# Mutating a nanobody against an antibiotic biosynthesis monooxygenase

The target was an antibiotic biosynthesis monooxygenase from an Actinomycetota bacterium.

Target sequence: MAYFVFVRFKVRPGTINSFLPELEKAAKSTRTEVGCLQYEYAIDAADENAVILFEKYVDLAAFEVHRSMDYLKSFRSAVSELFDGEPLIIRGAQ

Starting nanobody, numbered sequentially along the chain: QVQLVESGGGLVQPGGSLRLSCAASGSISSPTIRGWYRQAPGKQRELVAHILSPDSIYYADSVKGRFTISRDNAKNTVYLQMNSLKPEDTAVYYCNEERVRLIGNLIISTWGDESWGQGTQVTVSS

Folding the sequences together gives this model.
């Protein structure tokens, strides 16, 4: 069953231009994963310091492979100081 | 803050069995997903099994039918019974705990809700 993931990042004012390039780096790598079906993000229409991300994987195992990738550890390390609170993650299967 | 302590790793011959344990210390008032991951040299870490409840258990295809995950909520401990072990099962096994909230079938968490153990070595060798 397909596995869906929604993430909302909230970053400190003045840091979004440092955050977005790192997210795009992670997104490019994620889209090469055979199990990744969608990986799309946008700035929240109601909050210029928030970024919403939608992810879709073939199944839970594919999502867990994604979560284990070194480039995600690199992404987390690069952006952890930019957050205004921990990212919100909502996920589930159909 | 939750601390996770793995035990039960070791050296075993092919076809043998081991039982891993992961005890969690610290109070948690929310539901948790407890899991076992493994990482062999030169390979990515992979999910082996995880459990939310007796009715919500996942096994990787490579271990299905051989490994059994269970949890004892009173002892705050999760177990991985590993039977019919193969050399390919050789890895460092890590336990993981993720605090979650549930809304219907949806899992809600943050990055700060995960805790990892230090790992325990399992070696399957003739």
């Amino acid at each position: 069953m397909a596995y869906f993931v929604f993430v909302r990042f909230k970053v400190r004012p003045g840091t979004i231009n440092s955050f977005l390039p790192e997210l795009e780096k992670a997104a490019k790598s994620t889209r090469t994963e055979v199990g990744c079906l969608q990986y799309e993000y946008a700035i929240d229409a109601a909050d210029e310091n928030a970024v919403i991300l939608f992810e879709k994987y073939v199944d839970l195992a594919a999502f867990e492979v994604h979560r284990s990738m070194d480039y995600l550890k690199s992404f987390r390390s690069a952006v952890s100081e930019l957050f205004d609170g921990e990212p919100l993650i909502i996920r589930g299967a159909q | 803050q939750v601390q996770l302590v793995e035990s039960g790793g070791g050296l075993v011959q092919p076809g043998g069995s081991l039982r891993l344990s992961c005890a969690a210390s610290g109070s948690i008032s929310s539901p948790t997903i407890r899991g076992w991951y493994r990482q062999a040299p030169g390979k990515q870490r992979e999910l082996v099994a995880h459990i939310l409840s007796p009715d919500s258990i996942y096994y990787a295809d490579s271990v299905k039918g051989r490994f059994t995950i269970s949890r004892d909520n009173a002892k705050n401990t999760v177990y991985l019974q590993m039977n019919s072990l193969k050399p390919e099962d050789t890895a460092v096994y890590y336990c993981n705990e993720e605090r979650v909230r549930l809304i219907g079938n949806l899992i809600i968490s943050t990055w700060g809700d995960e805790s990892w153990g230090q790992g325990t070595q399992v070696t399957v060798s003739s």

Every structure and outcome here was computed, and none was confirmed by experiment.

## Design 1: Y58R and E98T

The binder was modified through Y58R and E98T, and its predicted affinity fell. In CDR2, R58 still rested against target L60, but in CDR3, T98 gave up the glutamate's salt bridges to target R67 and R91. The lost charge pairing was a plausible cause, though neither mutation was tested alone.

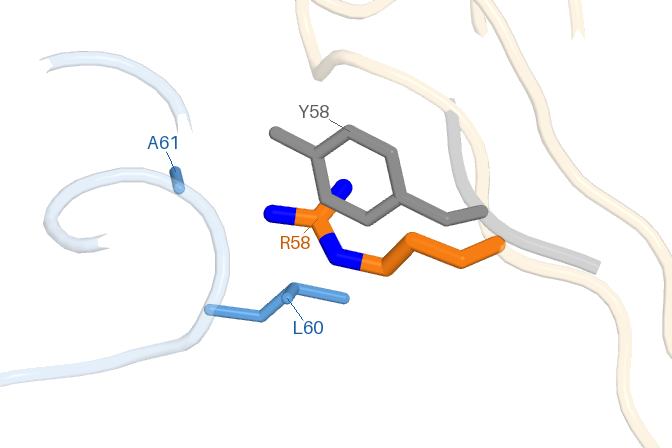
Y58R near target L60 and A61, with the old side chain gray, the new one orange and target residues blue. Only one of the repeated predictions is pictured each time, with dashes for its possible hydrogen bonds; the discussion ignores those that don't recur across predictions.

## Design 2: I108P and T110R

I108P with T110R was a large loss for predicted binding. In the starting CDR3, I108 lay against target I90 and T110 against target E86, but the variant could not be placed reliably. Proline may have distorted the stretch that paired with the target's strand.

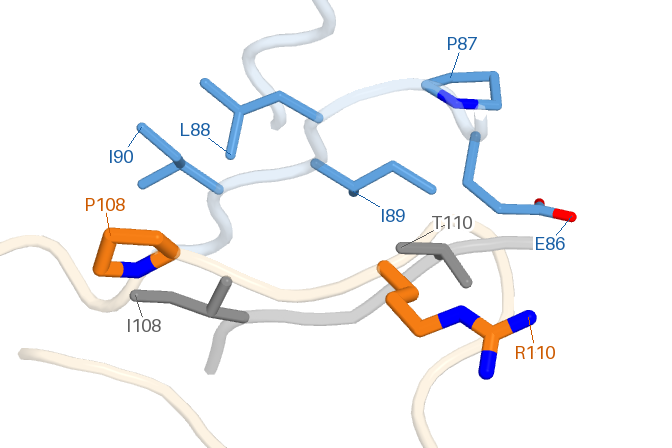
T110R and I108P beside target residues E86 to I90.

## Design 3: H50Y, I108L and W111E

Here's the deal with H50Y, I108L and W111E: modelled binding was far worse. No trustworthy complex emerged. Binder H50 had only grazed target L60 and binder I108 had touched target I90, whereas W111 had filled a largely hydrophobic target pocket including F9, F75, V79 and F83. A charged glutamate would probably suit that pocket poorly.

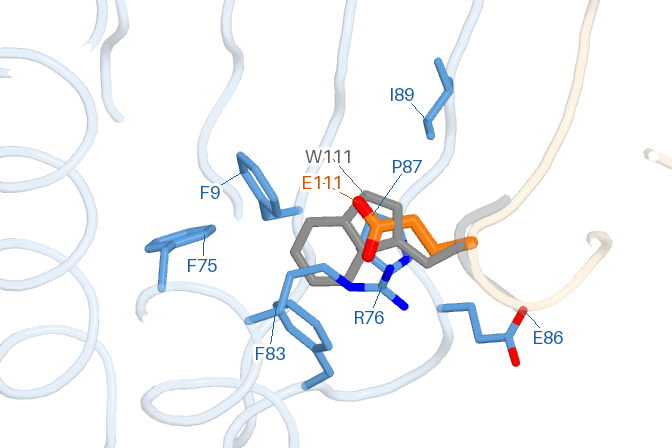
W111E among target F9, F75, R76 and F83.

## Design 4: I33Y, Y58F and L106A

What I33Y, Y58F and L106A did, basically, was sharply reduce predicted binding. Binder Y33 found no stable partner, and F58 kept the contact with target L60. Shortening binder L106 removed its packing against target I90, which may have contributed.

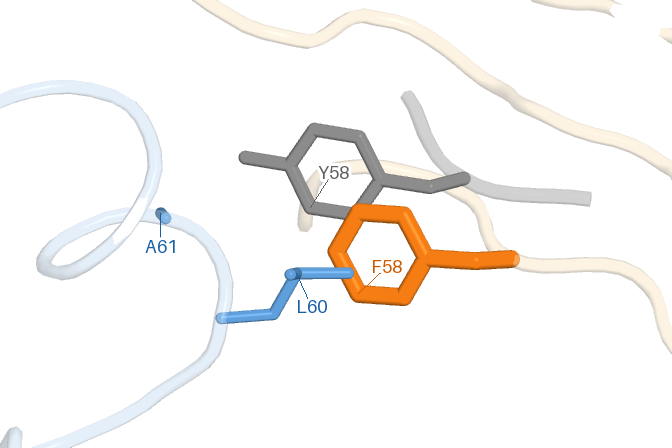
Y58F next to target L60 and A61.

## Design 5: T32S, I103A and N105D

T32S, I103A and N105D yielded a binder expected to grip more firmly than the starting one. None of the new residues made a lasting target contact, and binder W111 lost its contact with target I89, so the contacts did not explain the gain. This design became the current lead.

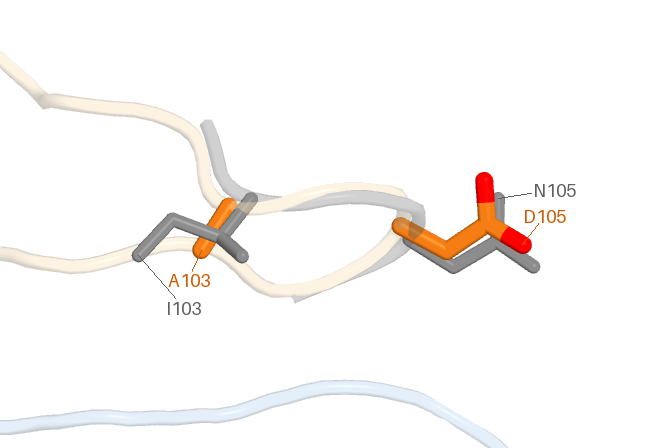
N105D and I103A, with no target residue close enough to draw.

## Design 6: S109L and W111F

With S109L and W111F introduced, predicted affinity fell steeply. Binder S109 had hydrogen-bonded to target R91 and the backbone of target I89, while W111 occupied the pocket. The variant had no dependable placement, so keeping an aromatic ring at 111 was not enough, at least alongside L109.

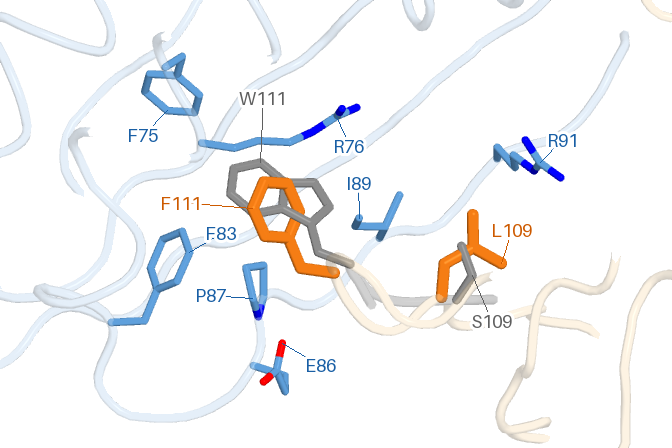
W111F and S109L with target F75, F83, I89 and R91.

## Design 7: S109V, T110Y and W111R

Together, S109V, T110Y and W111R were a heavy loss for computed binding. The variant's position on the target was uncertain. In the current lead, T110 hydrogen-bonded to target E86 and the backbone of target P87. Disturbing those bonds or those of binder S109 could have hurt, as could offering arginine to the greasy pocket.

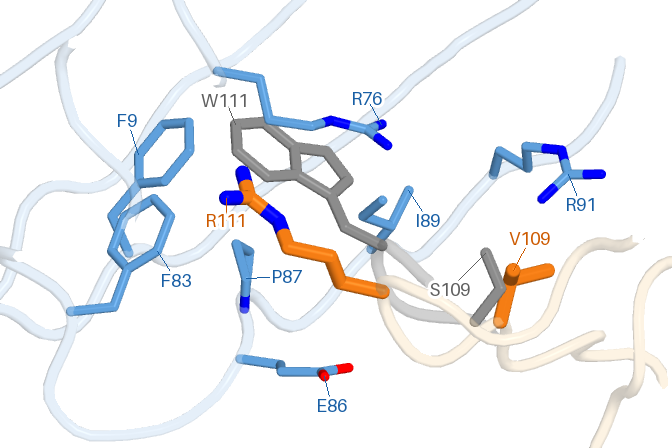
W111R and S109V, laid onto the earlier design's pose, near target F9, F83, I89 and R91.

## Design 8: I28D and R99K

So here's the deal with the I28D and R99K variant: it was predicted to bind far worse. Neither position held a stable target contact before or after, and binder W111 even regained target I89. The contacts left this drop unexplained.

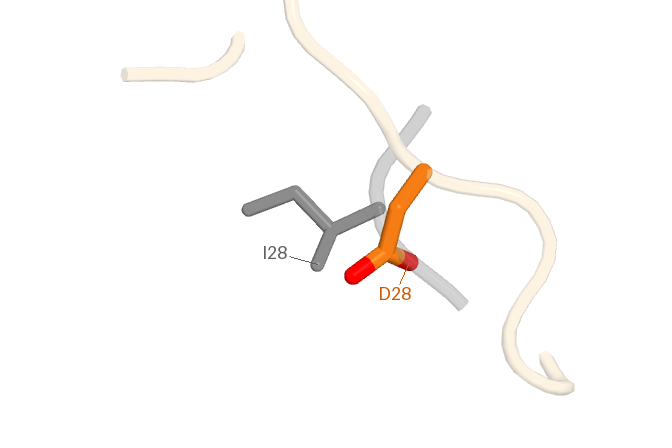
I28D, with no target residue within drawing range.

## Design 9: R101M, I107N and T110S

What R101M, I107N and T110S did was cut modelled binding severely. No reliable complex was found. Binder R101 had only brushed target L88, but I107 had packed against target R91 and paired with its backbone. Polar asparagine may have weakened that packing, while serine at 110 offered target E86 less surface.

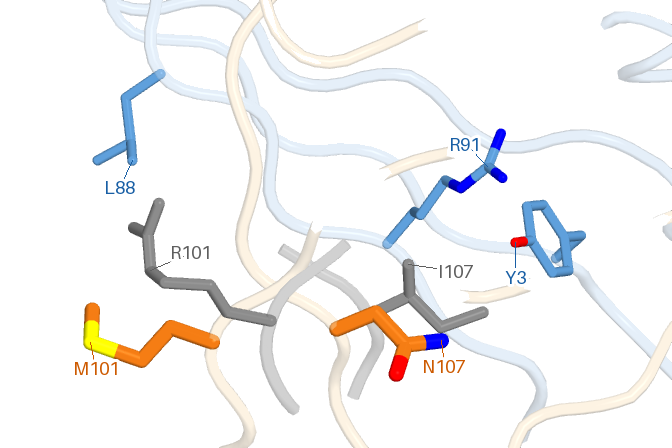
I107N and R101M near target Y3, L88 and R91.

## Design 10: L106W and E114P

L106W and E114P yielded a binder predicted to grip more firmly than the current lead. Leucine had reached only target I90, whereas the broad tryptophan ring covered target F4, I90, R91 and G92, a plausible source of the gain.

Binder P114 gave up a salt bridge to target R67, and binder I108 and T110 lost some contacts. However, binder D113 gained a salt bridge to target R76, and W111 a hydrogen bond to target S80. Both mutations were carried forward.

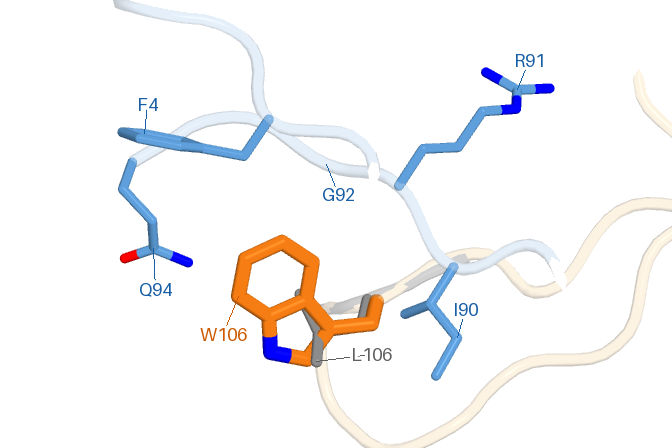
L106W with target F4, I90, R91, G92 and Q94.

## Design 11: Y58L, S109A and D113L

The binder was altered through Y58L, S109A and D113L, and computed affinity dropped sharply. L58 still touched target L60. A109 kept the backbone bond to target I89 but lost the hydrogen bond to target R91, and L113 replaced the salt bridge to target R76 with simple packing. The polar losses may have added up.

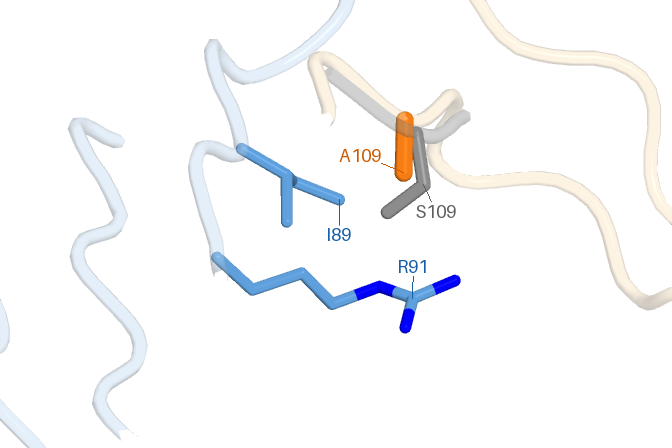
S109A beside target I89 and R91.

## Design 12: I107L, I108W and G112N

I107L, I108W and G112N were a major loss for predicted binding. Binder L107 kept its contacts with target R91, W108 lay against target L88 and I90, and N112 only skimmed target R76. Framework Q44 lost a hydrogen bond to target S68, but the contacts hardly accounted for so large a fall.

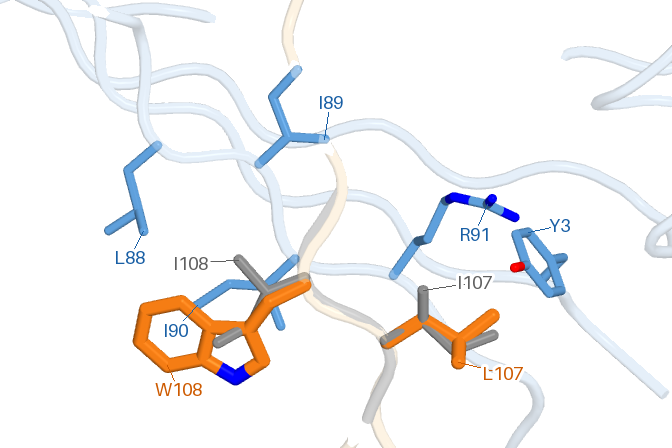
I107L and I108W near target Y3 and L88 to R91.

## Design 13: L52I and P114I

Here's the deal with L52I and P114I: the variant was predicted to bind better. Binder I52 had no stable partner, and I114 just grazed target R67. Binder I108 regained its packing against target I90, while the bonds to target S80 and R76 disappeared. This mixed picture offered no clear explanation, but both mutations joined the current lead.

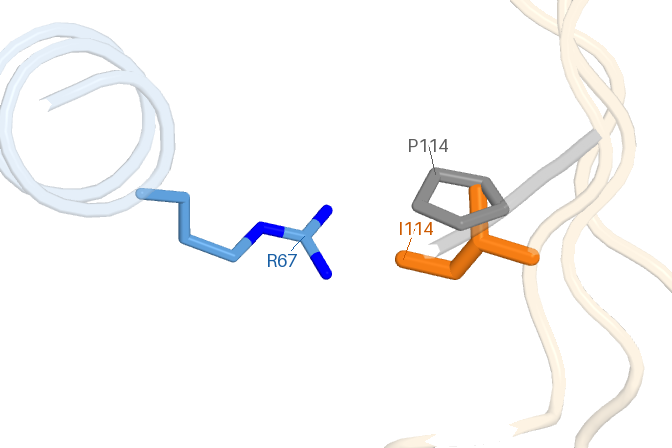
P114I near target R67.

## Design 14: Y58D and G112I

Basically, Y58D and G112I reduced expected binding. Binder D58 still met target L60, I112 settled against target E86, and framework Q44 lost target M69. Putting a charge against leucine and a hydrocarbon against glutamate may both have been poor matches.

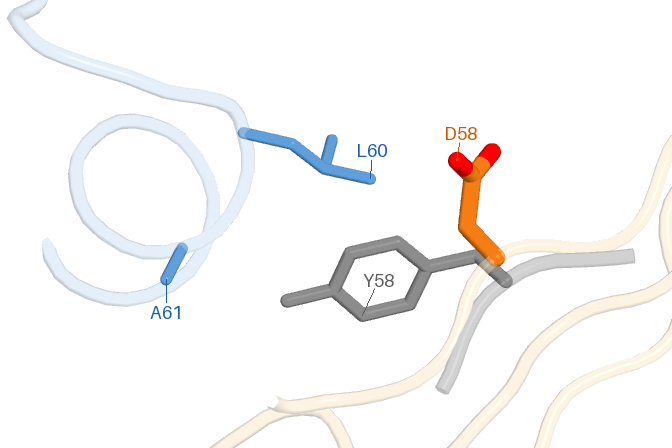
Y58D beside target L60 and A61.

## Design 15: I107Y and S109I

I107Y and S109I yielded a binder with a much weaker modelled grip than the current lead. Both backbone bonds to the target strand survived. However, Y107 no longer packed against target R91, which I109 now touched, and binder W111 lost target V79. The bulkier pair may have seated the loop less well.

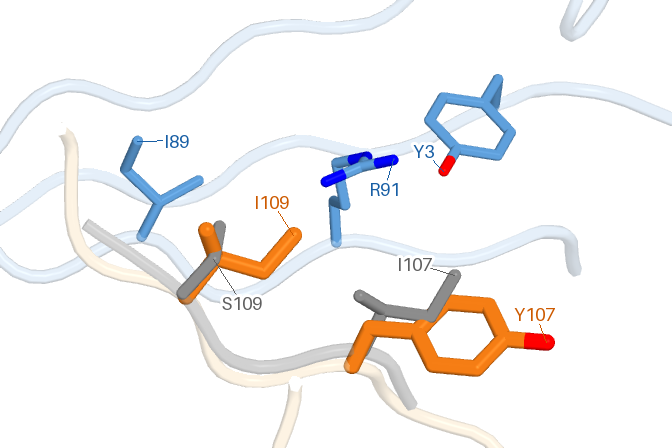
I107Y and S109I with target Y3, I89 and R91.

## Design 16: I52F and W106F

After I52F and W106F went in, predicted affinity fell a long way. Binder F52 made no lasting target contact. W106 had spanned target F4, I90, R91, G92 and Q94, but the smaller F106 reached only I90. That supported the value of a broad ring here, although an indirect effect of F52 remained possible.

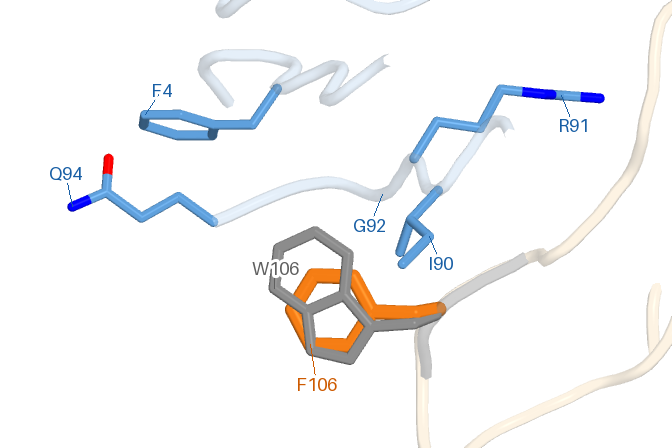
W106F with target F4, I90, R91, G92 and Q94.

## Design 17: D105T and S109I

D105T with S109I was a loss for computed binding. Binder T105 stayed at the fringe, and I109 packed against target I89 while keeping the backbone bond. Binder T110 lost its packing against target E86, and W111 again lost target V79, perhaps reflecting a small loop shift.

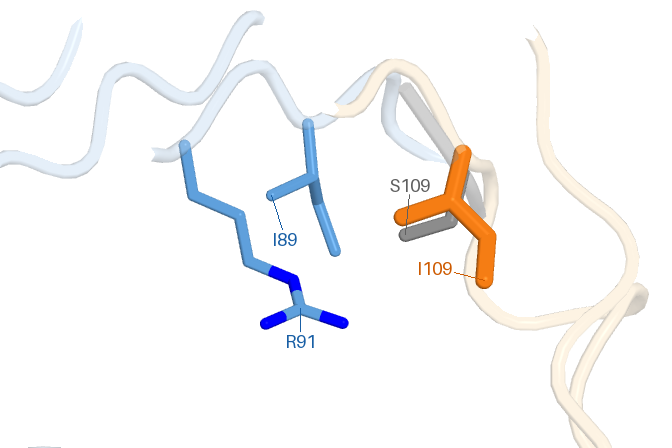
S109I next to target I89 and R91.

## Design 18: S109N and T110R

So here's the deal with S109N and T110R: predicted binding was about the same, and the current lead stayed. N109 kept the strand pairing, while R110 hydrogen-bonded to the backbone of target E86 and lay along target E86, P87 and L88.

Binder W111 lost target V79 here too, so that change alone was unlikely to explain earlier drops. Tolerance of R110 also pointed toward proline as the problem in design 2, though the backgrounds differed.

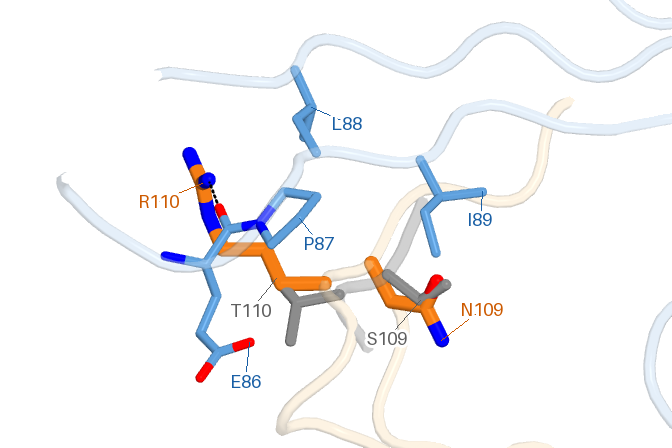
T110R and S109N beside target E86 to I89.

## Design 19: I33E and S109G

What I33E and S109G did was greatly reduce predicted binding. In CDR1, E33 gained a salt bridge to target R91, but binder I108 and T110 lost their packing against target I90 and E86, and binder Q44 lost its bond to target S68. Glycine kept the backbone bond to target I89, yet may have left the loop too flexible.

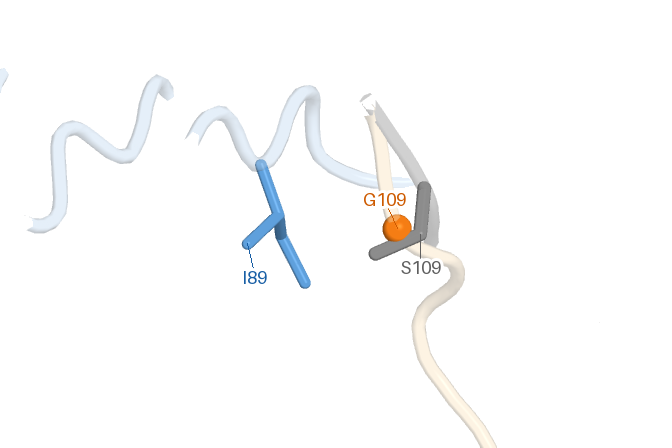
S109G beside target I89.

## What the predictions favored

Design 13 was the best overall. It carried T32S, L52I, I103A, N105D, L106W and E114I (by way of proline), and was predicted to bind far better than the start, in a confidently modelled complex.

Final sequence: QVQLVESGGGLVQPGGSLRLSCAASGSISSPSIRGWYRQAPGKQRELVAHIISPDSIYYADSVKGRFTISRDNAKNTVYLQMNSLKPEDTAVYYCNEERVRLAGDWIISTWGDISWGQGTQVTVSS

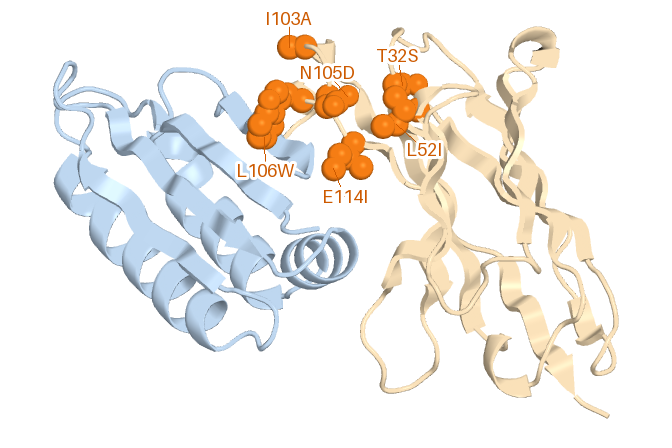
The final complex, with the target pale blue, the binder pale orange and side chains that differ from the start as orange spheres.

The predictions favored a CDR3 that paired with the target's strand through the backbones of I107 and S109, with a tryptophan at either end. W106 covered the surface around target F4 and I90, and W111 filled the pocket around target F9, F75 and F83. Between them, isoleucines at 107 and 108 and a small polar residue at 109 fared best, while 110 accepted threonine or, alongside N109, arginine.

The favored designs also kept acidic E98 against target R67 and R91, and Y58 against target L60. Framework Y37, Q44, R45 and L47 covered target L60, E64, S68 and M69.

The predictions argued against replacing W111, shrinking 106, neutralizing 98, or placing proline at 108 or glycine or a hydrophobic residue at 109. Since mutations always came in groups, each of these preferences remained an inference.